# Reading a nanobody interface on a Tat pathway signal protein

## The starting design and how it sits

What is the target? It is a Tat pathway signal protein from Hyphomicrobiales, and the binder is a nanobody. Structures and outcomes alike are computed: each effect is a structure prediction model's estimate of the interface, and no experiment has confirmed any of them.

Target sequence: MKTLFATTIAVFSILSQVASADDKAPVLSLELNKLAKSESGCLATFMVKNGFEAPLEKVAFEIVLFNGDGLVDRMMVLDFSPLSTGKTRVRQFDLAGADCNSISRVLINDAAACKGASVAATACLESLETNARPDVEFGS

Starting binder sequence: QVQLVESGGGLVRTGGSLRLSCAASGSTLSGSFFKWYRQAPGLQREWIATIVNSGLTYYASSVEGRFTGSRENEETVYLYLNNLEPEDTAVYYCEVINARTLESYWGQGTQVTVSS

A model of the two together, with the target as the first chain:
């Protein structure tokens, strides 16, 4: 009687739920494209793209403007609703009373609205990517 | 110093309606935002509506279509609660935010109770 001990090496595969290189996480893209003086303040031009797999019925952000001294200047809501699936859209907002030359930062402080089929209420901030073309700090 | 008072809470049956009021006083509130929150027993405070300085109102998805915010003036806002369900039972709070400084003030809350 010869008893062979077979040592079974258990390979622990850590399966992380990581999206593959061929799968893209849903992304809402927001670019501050231009600031231009207007009669009532500062006209801001945004380019927004809905990278979610569903239309956004509601999407709006609470923003805070900072002046050249880095102090809070004002809070307002920018409303980008609605955005069809995959849509890239230009939106313009008059930042009433703001001086374009004094804006040092545009902070995305919170989502005022985020609604779409199979889109979590937190997703508009959690999947948000931002950039700015003017020399202004822009983002959350 | 700003003081907020919520009012209009009470007991109502399922499917009923209430109007909540939030009245602010004590300093200049021009351009302020008002926010409504609620807190059910044992739960965290939930944001439900933001009324911006123009009176345009944004809602949480849990109340959209049933609740309506409005701004009467610089110092007073309303929240109309329609088609109430037992899950809407909570203390309802108002916050006023100075949009130029971000200073904020809270009221003591008003109780809303929805019976079956």

How does the starting design sit? Residues are numbered by simple count along each chain, not by an antibody scheme. In the model, three binder loops and one framework residue meet a mostly stranded face of the target. In CDR1, F33 lies against target M75, M76 and V77, while K35 forms a salt bridge with target E62. In CDR2, V52 covers target V77, and Y58 nestles among target A60, V77, D79, A112 and A113, with a hydrogen bond to D79. Framework E64 pairs with target K58 and K115. In CDR3, I97 and L102 make hydrophobic contact, A99 shares a backbone hydrogen bond with target M75, and R100 bridges to target D73 although target R74, of like charge, is close by.

Each trial below changes the reference, meaning the best design so far. Replacements are carried forward only when the prediction improves.

## CDR3 beside M75, and the hydrophobic patch

Trial 1: I am working through a panel of designs and would appreciate a view: do N to D at position 53, A to S at position 99 and T to N at position 101 make the binder stick better to the target?

Prediction: Yes, binding is expected to improve, and all three replacements join the reference. S99 keeps the backbone hydrogen bond to target M75 that A99 made. N101 gains only a light touch on target V72, where T101 had no steady contact. D53, in CDR2, touches nothing steadily, as N53 did before it. These small changes do not fully explain the gain, and no single replacement can claim it.

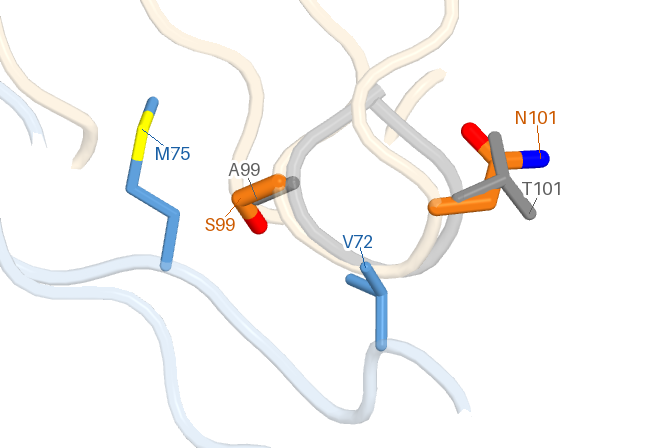
Trial 1, A to S at position 99 and T to N at position 101 near target V72 and M75; old side chains are gray, new ones orange and target residues blue. The close-ups each come from a single predicted structure, whose polar contacts are dashed; only those that persist from model to model count as bonds in the text.

Trial 2: How do F to V at position 33, V to I at position 52 and N to I at position 101 look for binding?

Prediction: Poor; binding is predicted to deteriorate badly, and the reference stays. F33 covers target M75, M76 and V77, V52 sits on V77, and N101 grazes V72. With the replacements, the model no longer settles on a trustworthy placement, so new contacts cannot be read. A likely factor is that V33 is smaller than F33 and lacks its aromatic ring, leaving less to cover the patch.

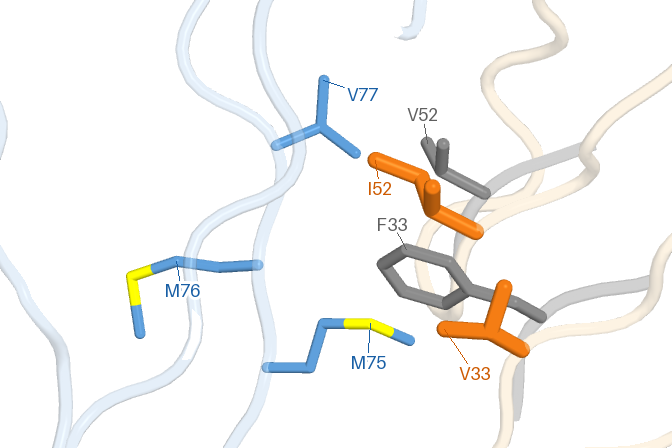
Trial 2, F to V at position 33 and V to I at position 52, with target M75, M76 and V77.

Trial 3: With respect to the target, does the variant with S to E at position 99 and R to Y at position 100 bind more tightly than the reference?

Prediction: No; binding is modelled as far weaker, and the reference stands. R100 pairs with target D73, and S99 holds its backbone bond to M75. The variant yields no dependable pose. One plausible reason is charge: Y100 cannot form the salt bridge to D73, and E99 brings a negative charge into the same neighborhood.

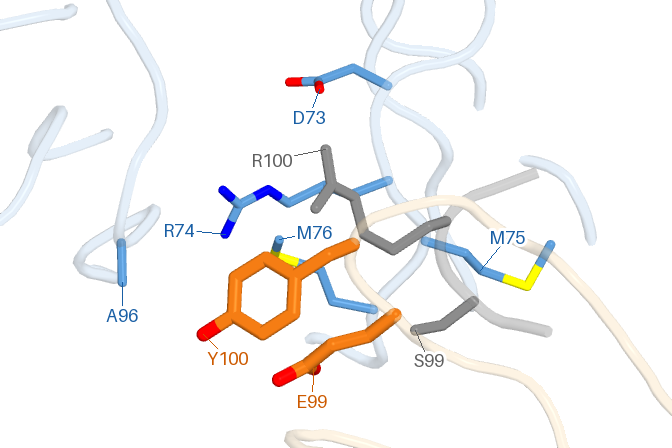
Trial 3, S to E at position 99 and R to Y at position 100, with target D73, R74, M75, M76 and A96.

## CDR1 at E62, and the Y58 contact

Trial 4: Are F to I at position 33 and K to H at position 35 likely to make the binder stickier toward the target?

Prediction: No, likely much less sticky, so neither replacement is kept. F33 spreads over target M75, M76 and V77, while K35 bridges to E62. The variant's placement is too uncertain to show what replaces them. H35 is shorter and less reliably charged than K35, so a weakened pairing with E62 may contribute, alongside the lost ring at 33.

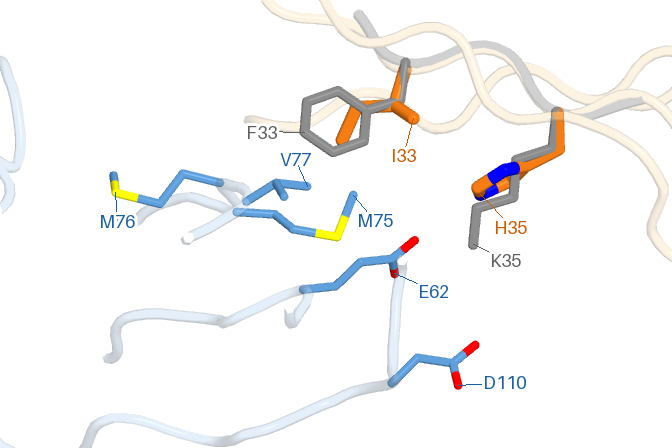
Trial 4, F to I at position 33 and K to H at position 35, laid onto the earlier design's pose, with target E62, M75, M76, V77 and D110.

Trial 5: Should T to D at position 28, I to V at position 97 and L to A at position 102 go into the affinity-maturation round?

Prediction: Optional; binding seems about the same, and the reference is left as it was. D28, like T28, has no steady contact. V97 rests on target M75, which I97 only grazes in this reference. A102 keeps M75 but gives up L102's contacts with V64 and V72. Elsewhere, R100 loses its bonds to D73 and Y58 leaves V77, while F33 reaches E62 and E64 lies against K115. Gains and losses may simply offset each other.

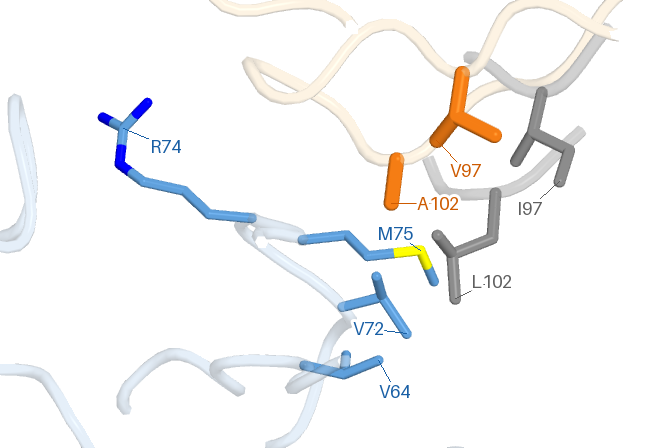
Trial 5, I to V at position 97 and L to A at position 102, with target V64, V72, R74 and M75.

Trial 6: I need a binder at least as good as the reference. Does the variant with L to N at position 56 and Y to T at position 58 clear that bar?

Prediction: No, it is expected to fall far short, and the reference remains. Y58 contacts target A60, V77, D79, A112 and A113 and hydrogen-bonds to D79; L56 only brushes D79. No reliable pose emerges for the variant. T58 is much smaller than Y58 and has no ring, so it probably leaves much of that surface uncovered.

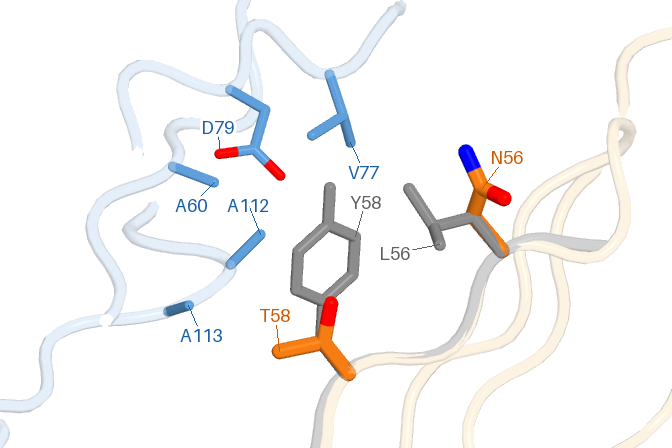
Trial 6, L to N at position 56 and Y to T at position 58, laid onto the earlier design's pose, with target A60, V77, D79, A112 and A113.

## The M75 strand and the tip of CDR3

Trial 7: For the same panel, do F to Y at position 33, T to I at position 50 and S to R at position 99 make the binder stick better?

Prediction: No, they are predicted to make binding far worse, and none is carried forward. F33 covers target M75, M76 and V77, T50 lightly meets E62, and S99 bonds to M75 through its backbone. The model offers no pose it trusts for the variant. Y33 retains a ring, so ring loss is not the issue here; the bulk and charge of R99 beside M75 may be, though the trial cannot separate the three.

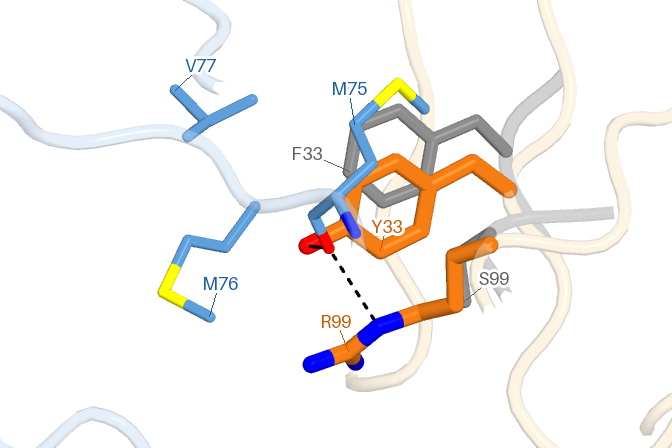
Trial 7, F to Y at position 33 and S to R at position 99, with target M75, M76 and V77.

Trial 8: How do S to N at position 99 and R to S at position 100 look for binding?

Prediction: Poor; a large loss of binding is predicted, and the reference holds. S99 bonds to target M75, and R100 pairs with D73 while lying along R74. The variant's own contacts are unresolved. S100 is short and uncharged, so it cannot replace the salt bridge to D73, which may be part of the cost.

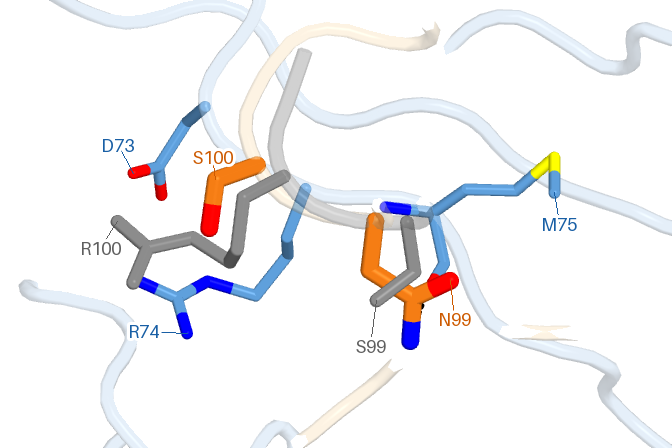
Trial 8, S to N at position 99 and R to S at position 100, with target D73, R74 and M75.

Trial 9: Does the variant with N to V at position 98 and L to A at position 102 bind more tightly than the reference?

Prediction: Yes, it is modelled as binding far more tightly, and both replacements enter the reference. V98 has no steady target contact, as N98 had none. A102 keeps target M75 but drops V64 and V72. Around them, the S99 side chain gains a hydrogen bond to the M75 backbone, N101 gains a backbone bond with D73, and F33 reaches E62. R100 loses its bonds to D73, and Y58 leaves V77. The smaller A102 may let CDR3 sit differently, but the same replacement is neutral in trial 5's company, so the credit stays open.

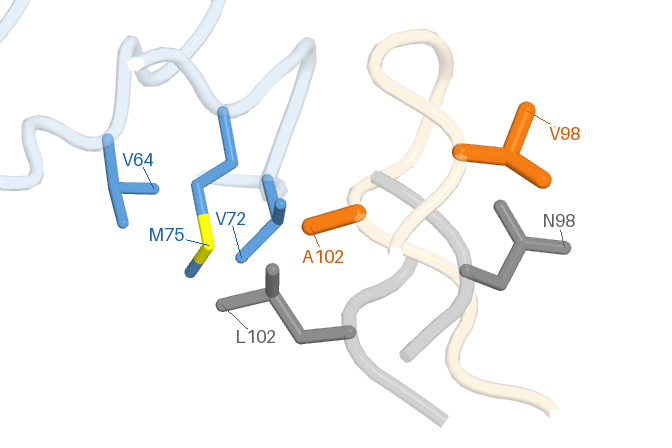
Trial 9, N to V at position 98 and L to A at position 102, with target V64, V72 and M75.

## CDR1 and CDR3 together

Trial 10: Are F to L at position 33, L to R at position 56 and R to I at position 100 likely to make the binder stickier?

Prediction: No, likely far less sticky, and the reference is unchanged. F33 now covers target E62, M75, M76 and V77; L56 skims D79; R100 has only the like charge of R74 nearby. The variant gives no firm pose. L33 is greasy but not aromatic, so the missing ring is a reasonable suspect, though not an isolated one.

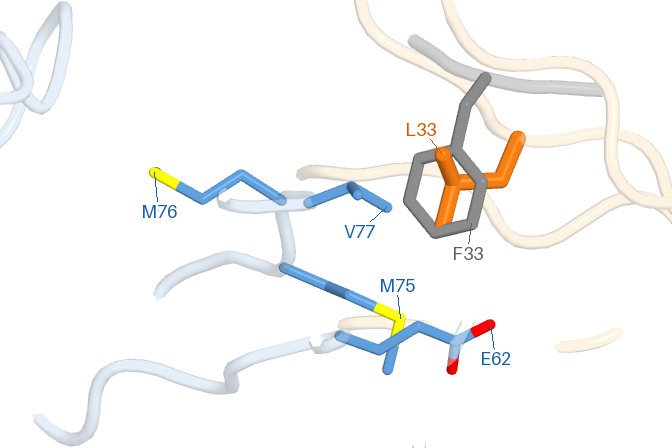
Trial 10, F to L at position 33, with target E62, M75, M76 and V77.

Trial 11: Should K to R at position 35, R to G at position 100 and A to S at position 102 go into the affinity-maturation round?

Prediction: No; together they seem to undermine binding severely, and all three are dropped. K35 bridges to target E62, R100 sits near R74, and A102 rests on M75. The new placement cannot be trusted. R35 keeps the positive charge, so lost charge at 35 is not the explanation, and the contacts do not show which replacement does the harm.

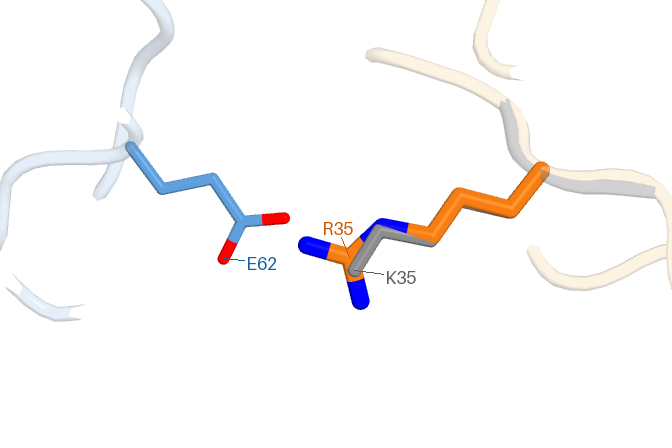
Trial 11, K to R at position 35, laid onto the earlier design's pose, with target E62.

Trial 12: Does the variant with S to A at position 99, N to T at position 101 and A to L at position 102 at least match the reference?

Prediction: No, it is expected to fall far short, and the reference stays. Here the contacts can be read. A99 keeps the backbone bond to target M75 but loses the side-chain one. T101 merely grazes V72, without N101's backbone bond to D73. L102 regains V64 and V72, and Y58 regains V77, while F33 leaves E62. The extra hydrophobic contact apparently does not repay the lost hydrogen bonds.

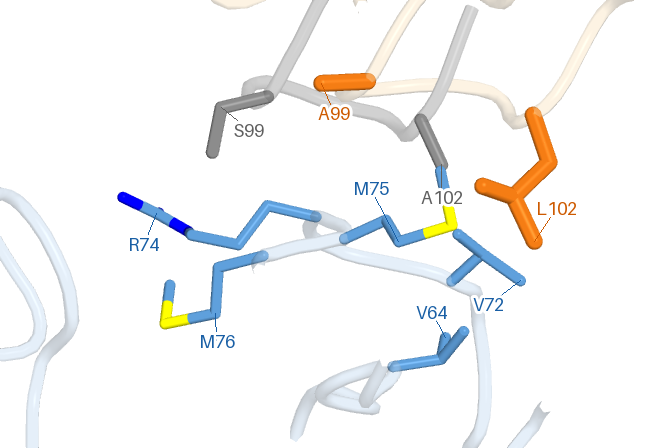
Trial 12, S to A at position 99 and A to L at position 102, with target V64, V72, R74, M75 and M76.

## CDR2 and the middle of CDR3

Trial 13: Do V to T at position 52, R to L at position 100 and N to R at position 101 make the binder stick better?

Prediction: Yes, binding is predicted to improve, and the three replacements become part of the reference. T52 still covers target V77. L100 lightly touches D73 and R74, and R101 keeps the backbone bond to D73. L56 now rests on D79, and Y58 adds K58. Removing R100's positive charge from beside R74 may help, but the three changes arrive together.

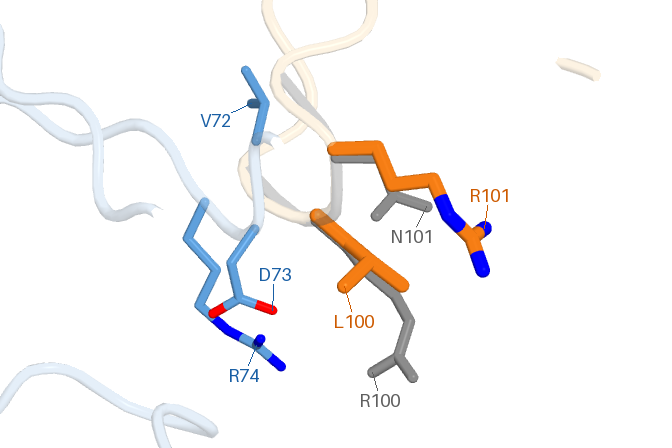
Trial 13, R to L at position 100 and N to R at position 101, with target V72, D73 and R74.

Trial 14: How do I to L at position 97 and A to Q at position 102 look for binding?

Prediction: Poor; binding is predicted to drop sharply, and the reference is kept. I97 and A102 both lie against target M75. The variant has no pose solid enough to interpret. Q102 is larger and more polar than A102, which may suit contact with M75 less well.

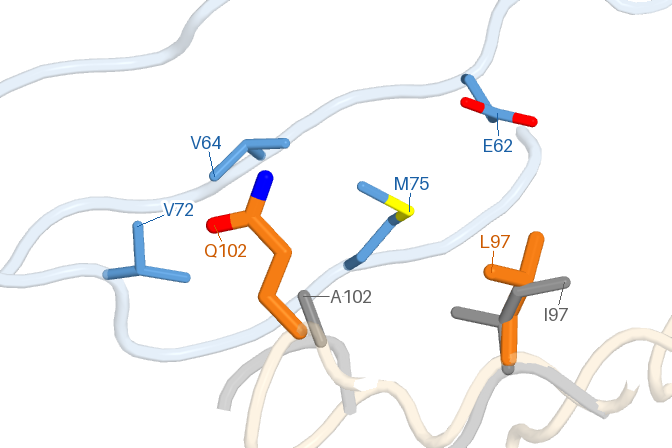
Trial 14, I to L at position 97 and A to Q at position 102, laid onto the earlier design's pose, with target E62, V64, V72 and M75.

## F33, its neighbors and CDR3

Trial 15: Does the variant with F to I at position 33 and T to V at position 52 bind more tightly than the reference?

Prediction: No; binding is modelled as weaker, and neither replacement is kept. I33 still covers target M75, M76 and V77 but loses E62. V52 holds V77 just as T52 does, and Y58 leaves K58. The smaller reach of I33 fits the decline, though the return to V52 may share in it.

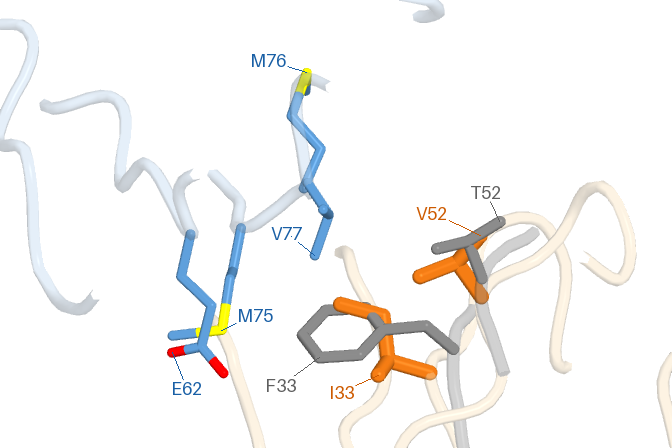
Trial 15, F to I at position 33 and T to V at position 52, with target E62, M75, M76 and V77.

Trial 16: Are F to Q at position 33 and K to I at position 35 likely to make the binder stickier?

Prediction: No, likely far less sticky, so the reference stands. F33 covers target E62, M75, M76 and V77, and K35 bridges to E62. No confident arrangement replaces them. Q33 puts a polar group against a largely hydrophobic patch, and I35 has no charge to offer E62; either could plausibly hurt.

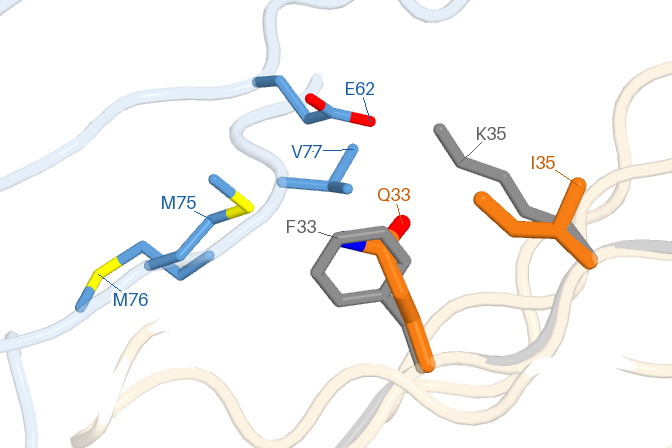
Trial 16, F to Q at position 33 and K to I at position 35, laid onto the earlier design's pose, with target E62, M75, M76 and V77.

Trial 17: Should S to A at position 99, R to T at position 101 and A to L at position 102 go into the affinity-maturation round?

Prediction: No; they seem to undermine binding heavily, and the reference is unchanged. S99 bonds to target M75 through both backbone and side chain, R101 bonds to D73 through its backbone, and A102 rests on M75. The variant's pose is unclear. A99 has no hydroxyl, so the side-chain bond to M75 cannot form, a probable part of the loss.

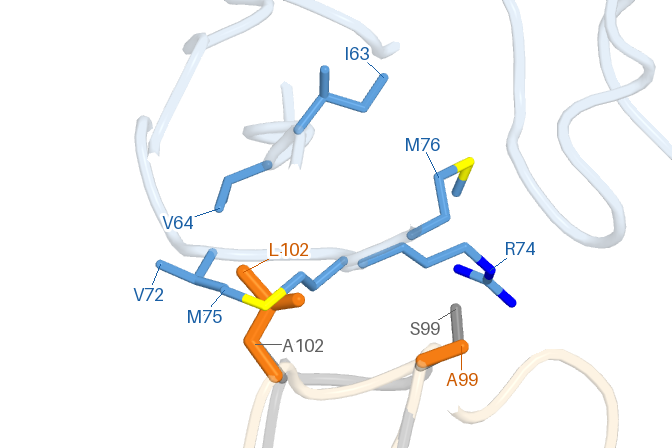
Trial 17, S to A at position 99 and A to L at position 102, laid onto the earlier design's pose, with target I63, V64, V72, R74, M75 and M76.

## The final design

Which design is best overall? It is the reference set in trial 13, carrying the replacements of trials 1, 9 and 13. It is predicted to bind far better than the starting design, with a confidently modelled interface.

Final binder sequence: QVQLVESGGGLVRTGGSLRLSCAASGSTLSGSFFKWYRQAPGLQREWIATITDSGLTYYASSVEGRFTGSRENEETVYLYLNNLEPEDTAVYYCEVIVSLRAESYWGQGTQVTVSS

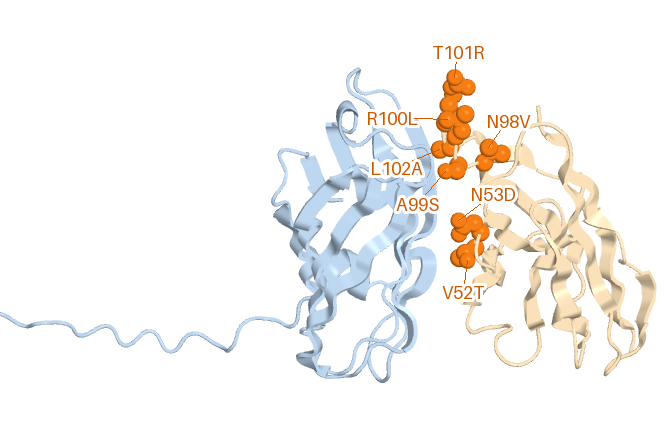
The whole final complex, with the target pale blue, the binder pale orange and the side chains that differ from the start shown as orange spheres.

## What this target wants from a binder

Which positions carry the interface, and what do they need? The predictions favor F at 33, an aromatic side chain over target M75, M76 and V77. V, I, L, Y and Q all appear there in losing variants, though always with other replacements. They favor K at 35, facing target E62; H, R and I each fall in losing company. Y at 58 suits the pocket around target A60, D79, A112 and A113, and its one tested substitute, T, fails alongside a change at 56. E64, paired with target K115, is never varied.

What about CDR3? The predictions favor a small residue that can hydrogen-bond at 99: S does well beside target M75, while E, R, N and a return to A sit in losing sets. A at 102 appears in the large gain of trial 9 and in a neutral set, whereas S, Q and a return to L accompany losses. At 97, I is kept, V is tolerated in a neutral set, and L appears in a losing one. At 101, N and then R serve while the backbone bonds to target D73; I and T do not fare well.

What should be avoided? The predictions argue against shrinking F33 or Y58, placing charge at 99, or enlarging A102. Position 100 calls for more caution: L succeeds near target R74, but Y, S, I and G fail in their own combinations, so no simple rule covers it. At 52, both T and V cover target V77, and T belongs to the best design. D53 and V98 come along with gains yet touch nothing steadily, so their share remains unknown.